The tail terminator poses a problem of mixed chemistry. Its binding site offers strands with backbone groups available for hydrogen bonding, while greasy leucines and valines sit close to positively charged arginines. One small binder has to face all of these at once.

Target sequence: MTEILLPDPAAARYLKDHLKINMAAKYPDLTYGLRLDGDWTPDAAPALVVFDDSGPVDSAMGGRLIRTRPTLRVVVWSDSLTLSGKIAAYALGQTLSRRAEGFSQILPGTGLLDARDTNNGGIMVSYTVRTRLRVTLVTEP

Starting minibinder, 75 residues: SYTFDVEGISVEDVDQALKNLKADPNYVISYSEKDGKTQITIKAKPGVSYDDFDAFIDRVLDALIEEFGLYYKIN

Predicted complex (target, then binder):
Amino acid sequence: MTEILLPDPAAARYLKDHLKINMAAKYPDLTYGLRLDGDWTPDAAPALVVFDDSGPVDSAMGGRLIRTRPTLRVVVWSDSLTLSGKIAAYALGQTLSRRAEGFSQILPGTGLLDARDTNNGGIMVSYTVRTRLRVTLVTEP
Amino acid sequence: SYTFDVEGISVEDVDQALKNLKADPNYVISYSEKDGKTQITIKAKPGVSYDDFDAFIDRVLDALIEEFGLYYKIN
Repeated sequence: MTEILLPDPAAARYLKDHLKINMAAKYPDLTYGLRLDGDWTPDAAPALVVFDDSGPVDSAMGGRLIRTRPTLRVVVWSDSLTLSGKIAAYALGQTLSRRAEGFSQILPGTGLLDARDTNNGGIMVSYTVRTRLRVTLVTEP
Repeated sequence: SYTFDVEGISVEDVDQALKNLKADPNYVISYSEKDGKTQITIKAKPGVSYDDFDAFIDRVLDALIEEFGLYYKIN
């Protein structure tokens, strides 16, 4: 009987924590989360949010693992394209140039894309990366 | 590059299990010990596609799991 090993669901949190640690000195007012606060407005501090957009699912390791390769989307909200763009560009650099805890591989996805947020106001700038989580293989479950 | 850990299996035993995969000239597999674990790092040489690297990583993981009956550690 083949046991099914499940992927770790915490990918977005790992990247969010990495960005919080590595960007705080340059952007001390930036907030970090896994969702935008419901009361955020463009007058508030800039917000950085990491979404797990899911990714390919396949069976690996002789059918013992359901593997995912999550695409993570980082979105920065602020009151201006320039500020959102600068923060997102810096975040992309921190994502690709420094090894985030929890990941074995981070590959580029999209470049920077901007959009107006018609629901909350403000300007979003986002990017994606394709990821694989760090794994530990053990002799007993 | 791609890095992962194995608990409970020595560097020597991991290396022996991967001998056939190490023969592939497009990849370099290296090892270290960290915190009582064998750490494996796989690097692809320039020109290897992302899809080919992904497939090679899967072959390495499959080889270790088949040889030693390993599981992913669940958090």

Every structure here, and every verdict on whether a swap helps or hurts binding, is computed rather than measured.

In the starting model, binder strands 1 and 4 run along target residues T136 to V138, while D54 and D58 on binder helix 2 form salt bridges with target arginines. Each candidate is built from the current lead, the best design so far. Residues belong to the binder unless marked as the target's.

## Candidate 1: G69R and L70Y

Problem: Compared with the starting design, does the G69R/L70Y variant bind more tightly?

Solution: No, the starting design is predicted to bind more tightly. Its loop residue G69 grazes target R64 and T139, and L70 on strand 4 rests against target L137, V138 and T139. The variant cannot be placed reliably, so contacts do not reveal which swap is responsible.

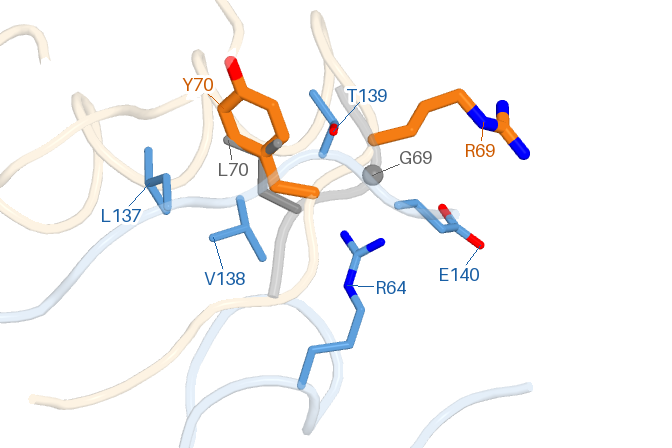
G69R and L70Y near target R64 and L137 to E140, with old side chains gray, new ones orange and target residues blue. In every panel, a dashed line is a polar contact in that particular model; only those that persist from model to model count as bonds in the text.

## Candidate 2: Y50S and L64Y

Problem: In which direction do Y50S and L64Y push binding?

Solution: Downward, in the prediction. On helix 2, Y50 lies against target L107, and L64 just brushes target L137. The swaps remove one aromatic ring and add another, but the resulting complex is too uncertain to interpret.

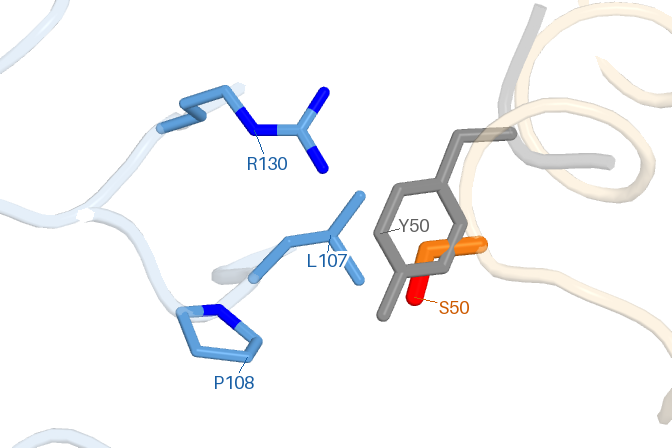
Y50S beside target L107, P108 and R130.

## Candidate 3: L64Y

Problem: Is this binder improved by L64Y alone?

Solution: It appears not; predicted binding worsens, again without a dependable binding geometry. This swap is therefore harmful even without Y50S. Perhaps the space near target L137 suits a leucine better than a bulkier side chain with a polar tip.

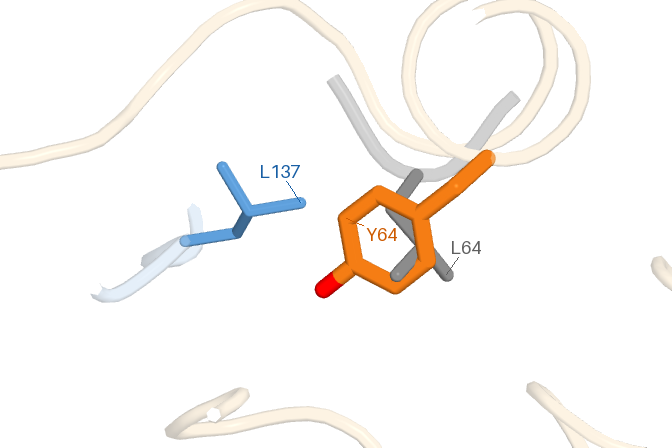
L64Y beside target L137.

## Candidate 4: Y50D

Problem: Does Y50D give better affinity than the current lead has?

Solution: Yes, better predicted affinity, and Y50D is carried forward. Aspartate touches target L107 as tyrosine did, while I65 loses contact with target M61 and Y72 with target L65. These contacts do not explain the gain, though extra negative charge on helix 2 may suit the target's nearby arginines.

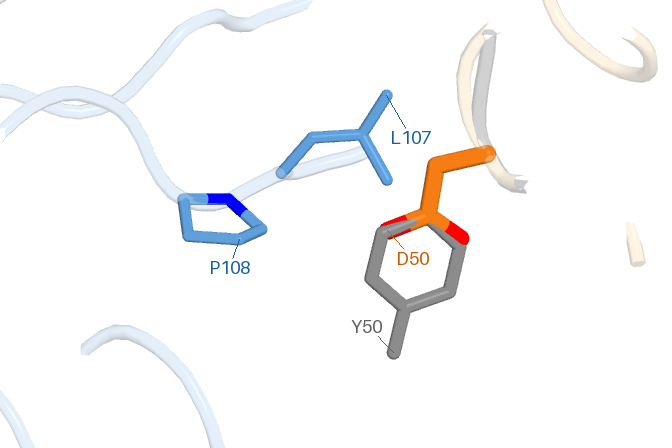
Y50D beside target L107 and P108, with the old binder laid onto the new pose.

## Candidate 5: T3V and Y71R

Problem: Which binds more tightly, the T3V/Y71R variant or the current lead?

Solution: The variant is predicted to, and it becomes the lead. On strand 1, T3 hardly reached target S104, whereas V3 hydrogen-bonds to it through the backbone and leans on target R99 and R134. On strand 4, R71 keeps the backbone bond to target V138 and packs there, giving up tyrosine's contacts with target T139 to P141.

Elsewhere, D5 gains a salt bridge to target R134, and D51 loses one to target R130. Valine's preference for strands may help, but neither swap can take the credit alone.

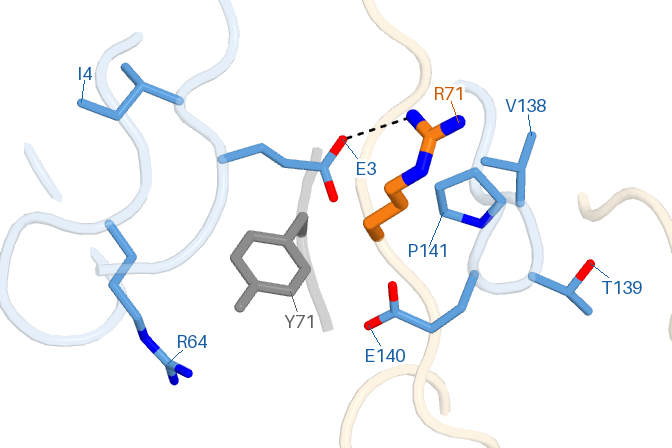
Y71R among target I4, R64 and V138 to P141.

## Candidate 6: L70D and K73L

Problem: Which way do L70D and K73L move binding?

Solution: Sharply downward, by computation. In the lead's strand 4, L70 lies along target L137 to T139, and K73 contacts target T136 and V138. The variant finds no convincing placement. Putting a charge against greasy side chains is a plausible cost, although K73L could contribute too.

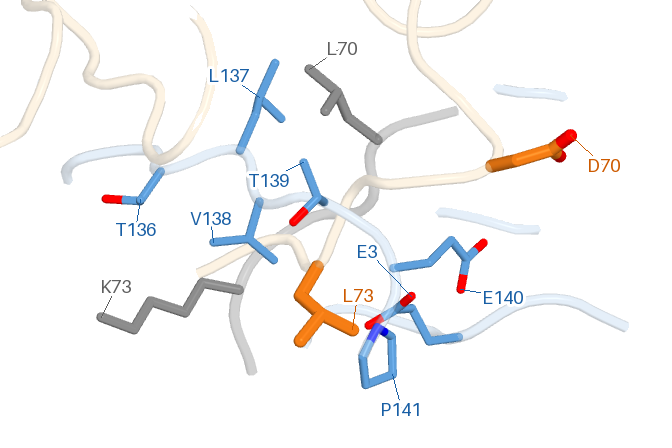
L70D and K73L near target T136 to P141, with the variant laid onto the earlier design's pose.

## Candidate 7: D62L and K73Q

Problem: Do D62L and K73Q improve this binder?

Solution: It appears so; predicted binding improves, and both join the lead. D62 on helix 2 had no lasting target contact, but L62 settles against target M61 and L65. Neighboring L61 also reaches target L65, and D54 gains a salt bridge to target R67. Q73 preserves lysine's contacts with target T136 and V138. The new hydrophobic packing is a likely explanation, though the swaps are not tested separately.

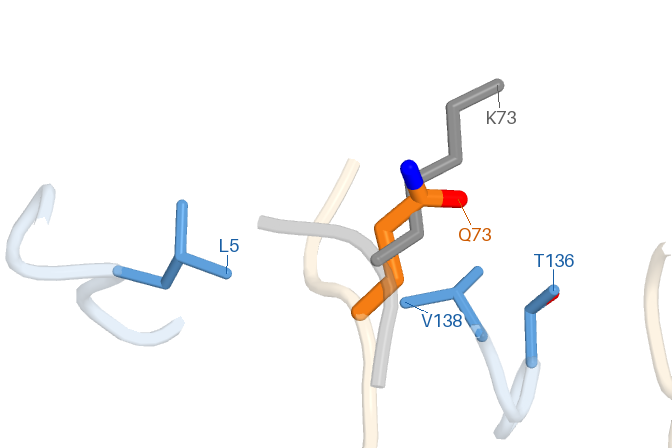
K73Q beside target L5, T136 and V138.

## Candidate 8: E12K and E66D

Problem: Do E12K and E66D give better affinity than the current lead has?

Solution: No, poorer predicted affinity. Position 12 on helix 1 makes no consistent target contact in either form. On helix 2, E66 only skimmed target M61, while D66 forms a salt bridge with target R64. The contacts leave the loss unexplained, and a new salt bridge evidently guarantees nothing.

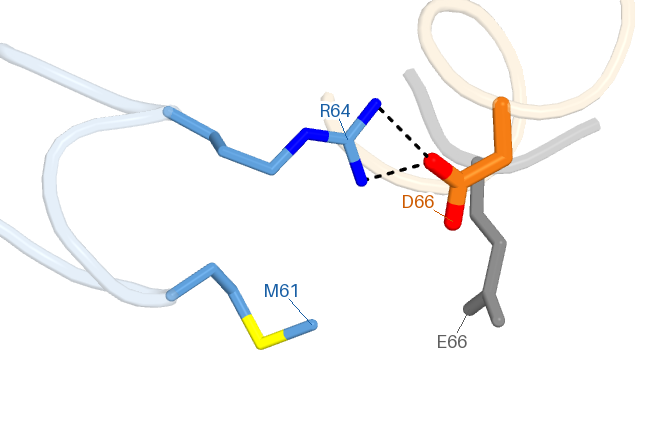
E66D beside target M61 and R64.

## Candidate 9: G69Y and Y72W

Problem: Compare the G69Y/Y72W variant with the current lead: which binds more tightly?

Solution: The lead does, by a wide predicted margin. Y69 retains glycine's backbone bond to target E140. On strand 4, W72 still touches target L65 and I66 and adds target L5, but its hydrogen bond to target R64 is no longer between backbones. D54 also loses its bridge to target R67. Tryptophan may be too bulky, or the loop may need glycine's flexibility.

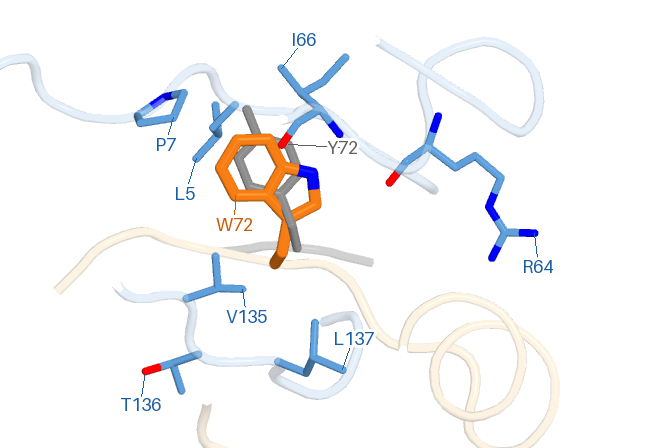
Y72W among target L5, R64, I66 and V135 to L137.

## Candidate 10: D5I and Q73L

Problem: In which direction do D5I and Q73L push binding?

Solution: Steeply downward, in the model. On strand 1, I5 preserves the backbone bonds to target V135 and L137 but cannot replace aspartate's salt bridge to target R134. L73 makes the same contacts as glutamine. The missing charge pair is the natural suspect, although Q73L is not cleared.

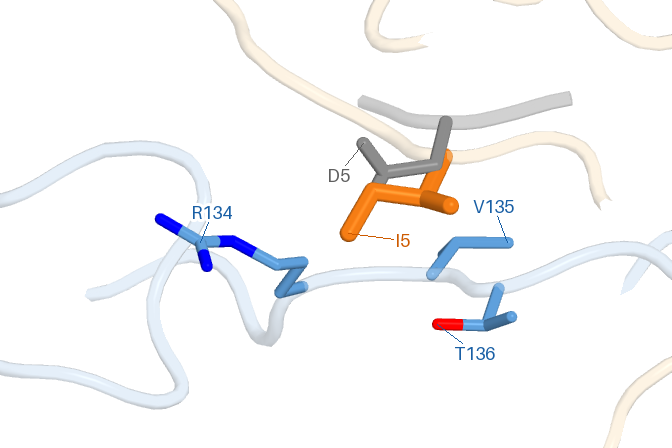
D5I beside target R134, V135 and T136.

## Candidate 11: Y2F, D5E and L64R

Problem: Is this binder improved by Y2F, D5E and L64R?

Solution: It appears not; predicted binding becomes much worse. In the lead, Y2 on strand 1 rests on target S104 and Q105, D5 pairs with target R134, and L64 sits at the edge of target L137. No trustworthy complex emerges for the variant. The lost hydroxyl, the longer acid and the new charge near a leucine could each matter.

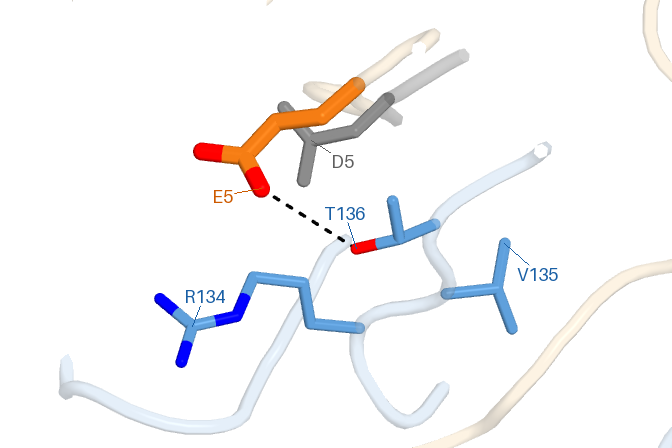
D5E beside target R134, V135 and T136.

## Candidate 12: L70F

Problem: Does L70F give better affinity than the current lead has?

Solution: No, far poorer predicted affinity. Phenylalanine keeps leucine's contacts with target L137 and V138 and adds target T139, while I74 shifts from target L5 to target L133. Nothing here accounts for so large a drop. The position may require leucine's shape as well as its greasiness.

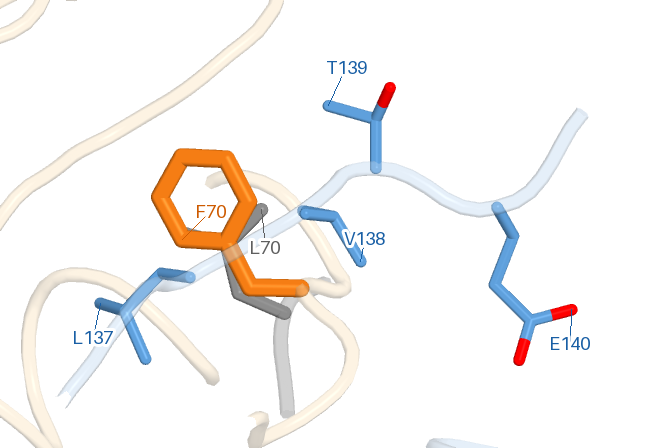
L70F beside target L137 to E140.

## Candidate 13: Q39E, F53A and Y72M

Problem: Which binds more tightly, the Q39E/F53A/Y72M variant or the current lead?

Solution: The variant, according to the prediction, so all three swaps are kept. On strand 3, E39 turns glutamine's glancing contact with target R134 into a salt bridge. On helix 2, A53 gives up phenylalanine's faint touch on target Q105. Flexible M72 retains tyrosine's backbone bond to target R64 and its packing against target L65 and I66, and also reaches target V135 and L137. L61 and L64 now pack against target L137 as well. This comparison cannot divide the credit.

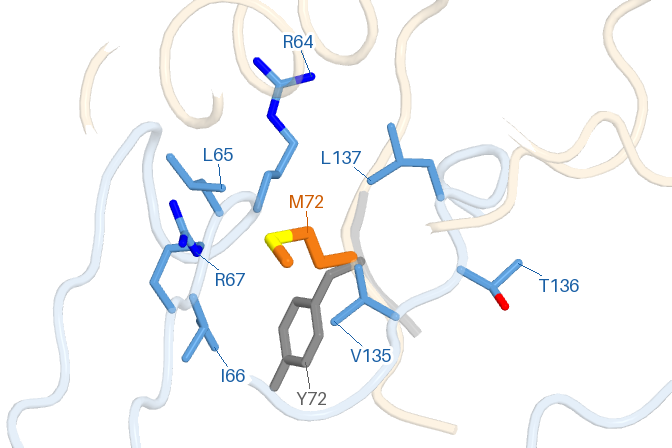
Y72M among target R64 to R67 and V135 to L137.

## Candidate 14: M72Y

Problem: Which way does M72Y move binding?

Solution: Downward, in the prediction. The restored tyrosine touches target L65, V135 and L137 and hydrogen-bonds to the backbone of target I66, but loses the backbone pairing with target R64. L61, L62 and L64 all lose packing too. This reversal isolates a benefit from methionine, probably because its slimmer chain lets helix 2 settle against the target.

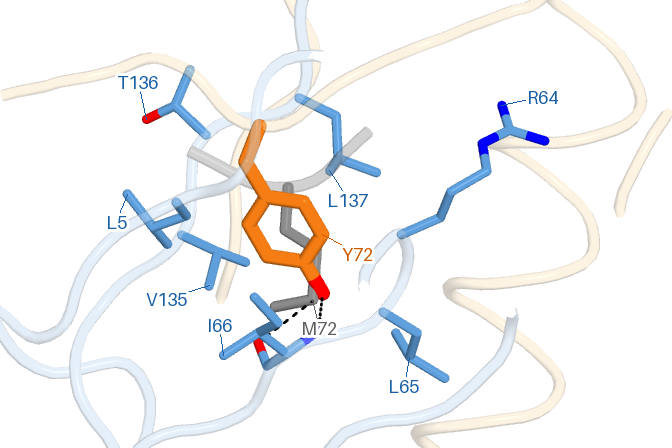
M72Y among target R64 to I66 and V135 to L137.

## Candidate 15: E66Q

Problem: Is this binder improved by E66Q?

Solution: It appears not; predicted binding is about the same, and the lead keeps E66. Both side chains lie against target M61, suggesting that this contact does not depend on the charge.

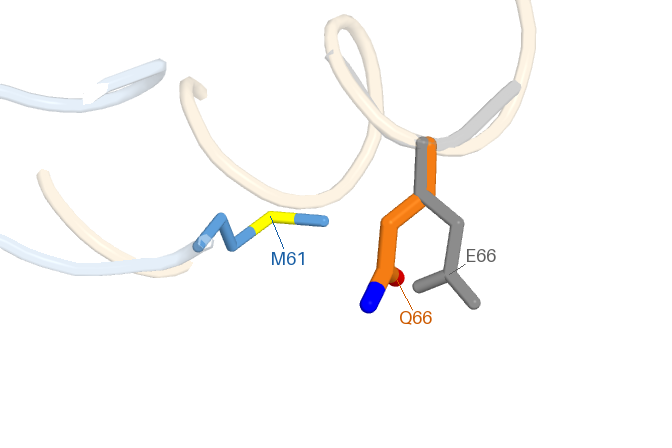
E66Q beside target M61.

## Candidate 16: F4V

Problem: Does F4V give better affinity than the current lead has?

Solution: No, poorer computed affinity. F4 on strand 1 spans target V135 and L137, while valine reaches only the former. L61 also loses target L137, and M72 loses its backbone bond to target R64. The large ring seems to fill space that supports the surrounding interface.

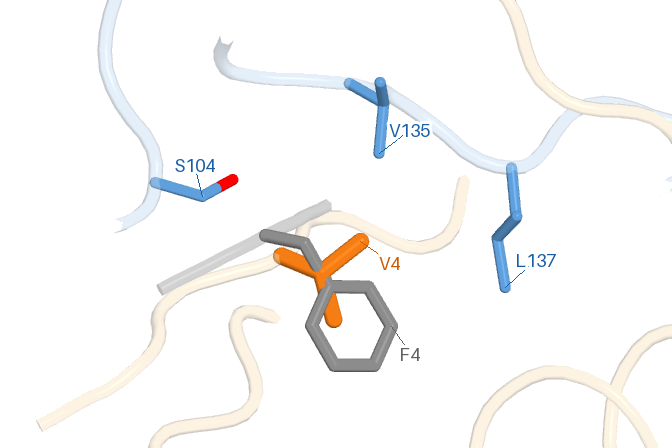
F4V beside target S104, V135 and L137.

## Candidate 17: E7K and D54N

Problem: Compare the E7K/D54N variant with the current lead: which binds more tightly?

Solution: The lead is predicted to. On strand 1, K7 keeps the backbone bond to target L137 and contact with target V138 but loses target T136. D54 formed salt bridges with target R67, R69 and R132, whereas neutral N54 only packs against and hydrogen-bonds to target R132. Both swaps make the binder less negative, which plausibly weakens attraction to this arginine-rich site.

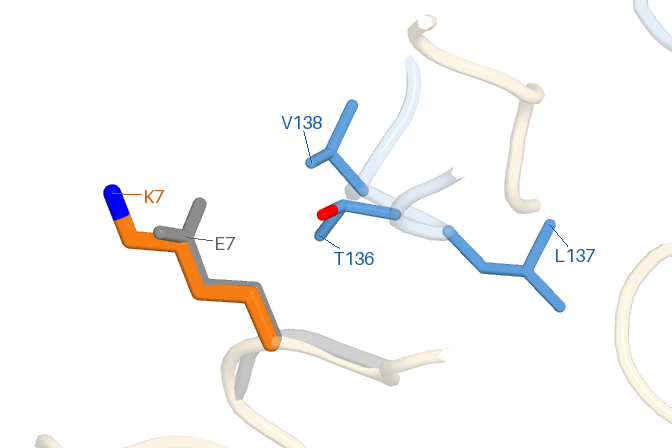
E7K beside target T136, L137 and V138.

## What this target wants

The best design is candidate 13, which carries T3V, Q39E, Y50D, F53A, D62L, Y71R, Y72M and K73Q. It is predicted to bind far better than the start, with a confidently modelled interface.

Final sequence: SYVFDVEGISVEDVDQALKNLKADPNYVISYSEKDGKTEITIKAKPGVSDDDADAFIDRVLLALIEEFGLRMQIN

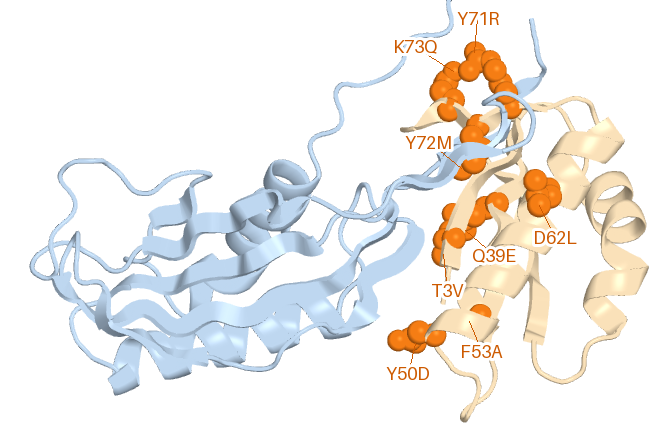
The final complex, with the target pale blue, the binder pale orange and side chains that differ from the start as orange spheres.

The predictions favor a binder whose strands 1 and 4 pair their backbones with target R134 to V138. Around that framework, they favor well-fitted hydrophobic side chains facing target M61, L65, V135 and L137: an aromatic ring at position 4, flexible methionine at 72, isoleucine at 65, and leucines at 61, 62, 64 and 70.

They also favor acids opposite the target's arginines. In the final model, D5 and E39 meet target R134, D50 meets target R130, and D54 and D58 share target R67 and R69, with D54 also reaching target R132. Position 66 accepts glutamate or glutamine.

The clearest things to avoid are tyrosine at 64 or 72, phenylalanine at 70, and shrinking position 4 to valine. Candidates with several swaps also caution, less directly, against replacing D5, D54 or G69. In these models, an extra contact is no assurance of tighter binding, and shape and charge both appear to need a match.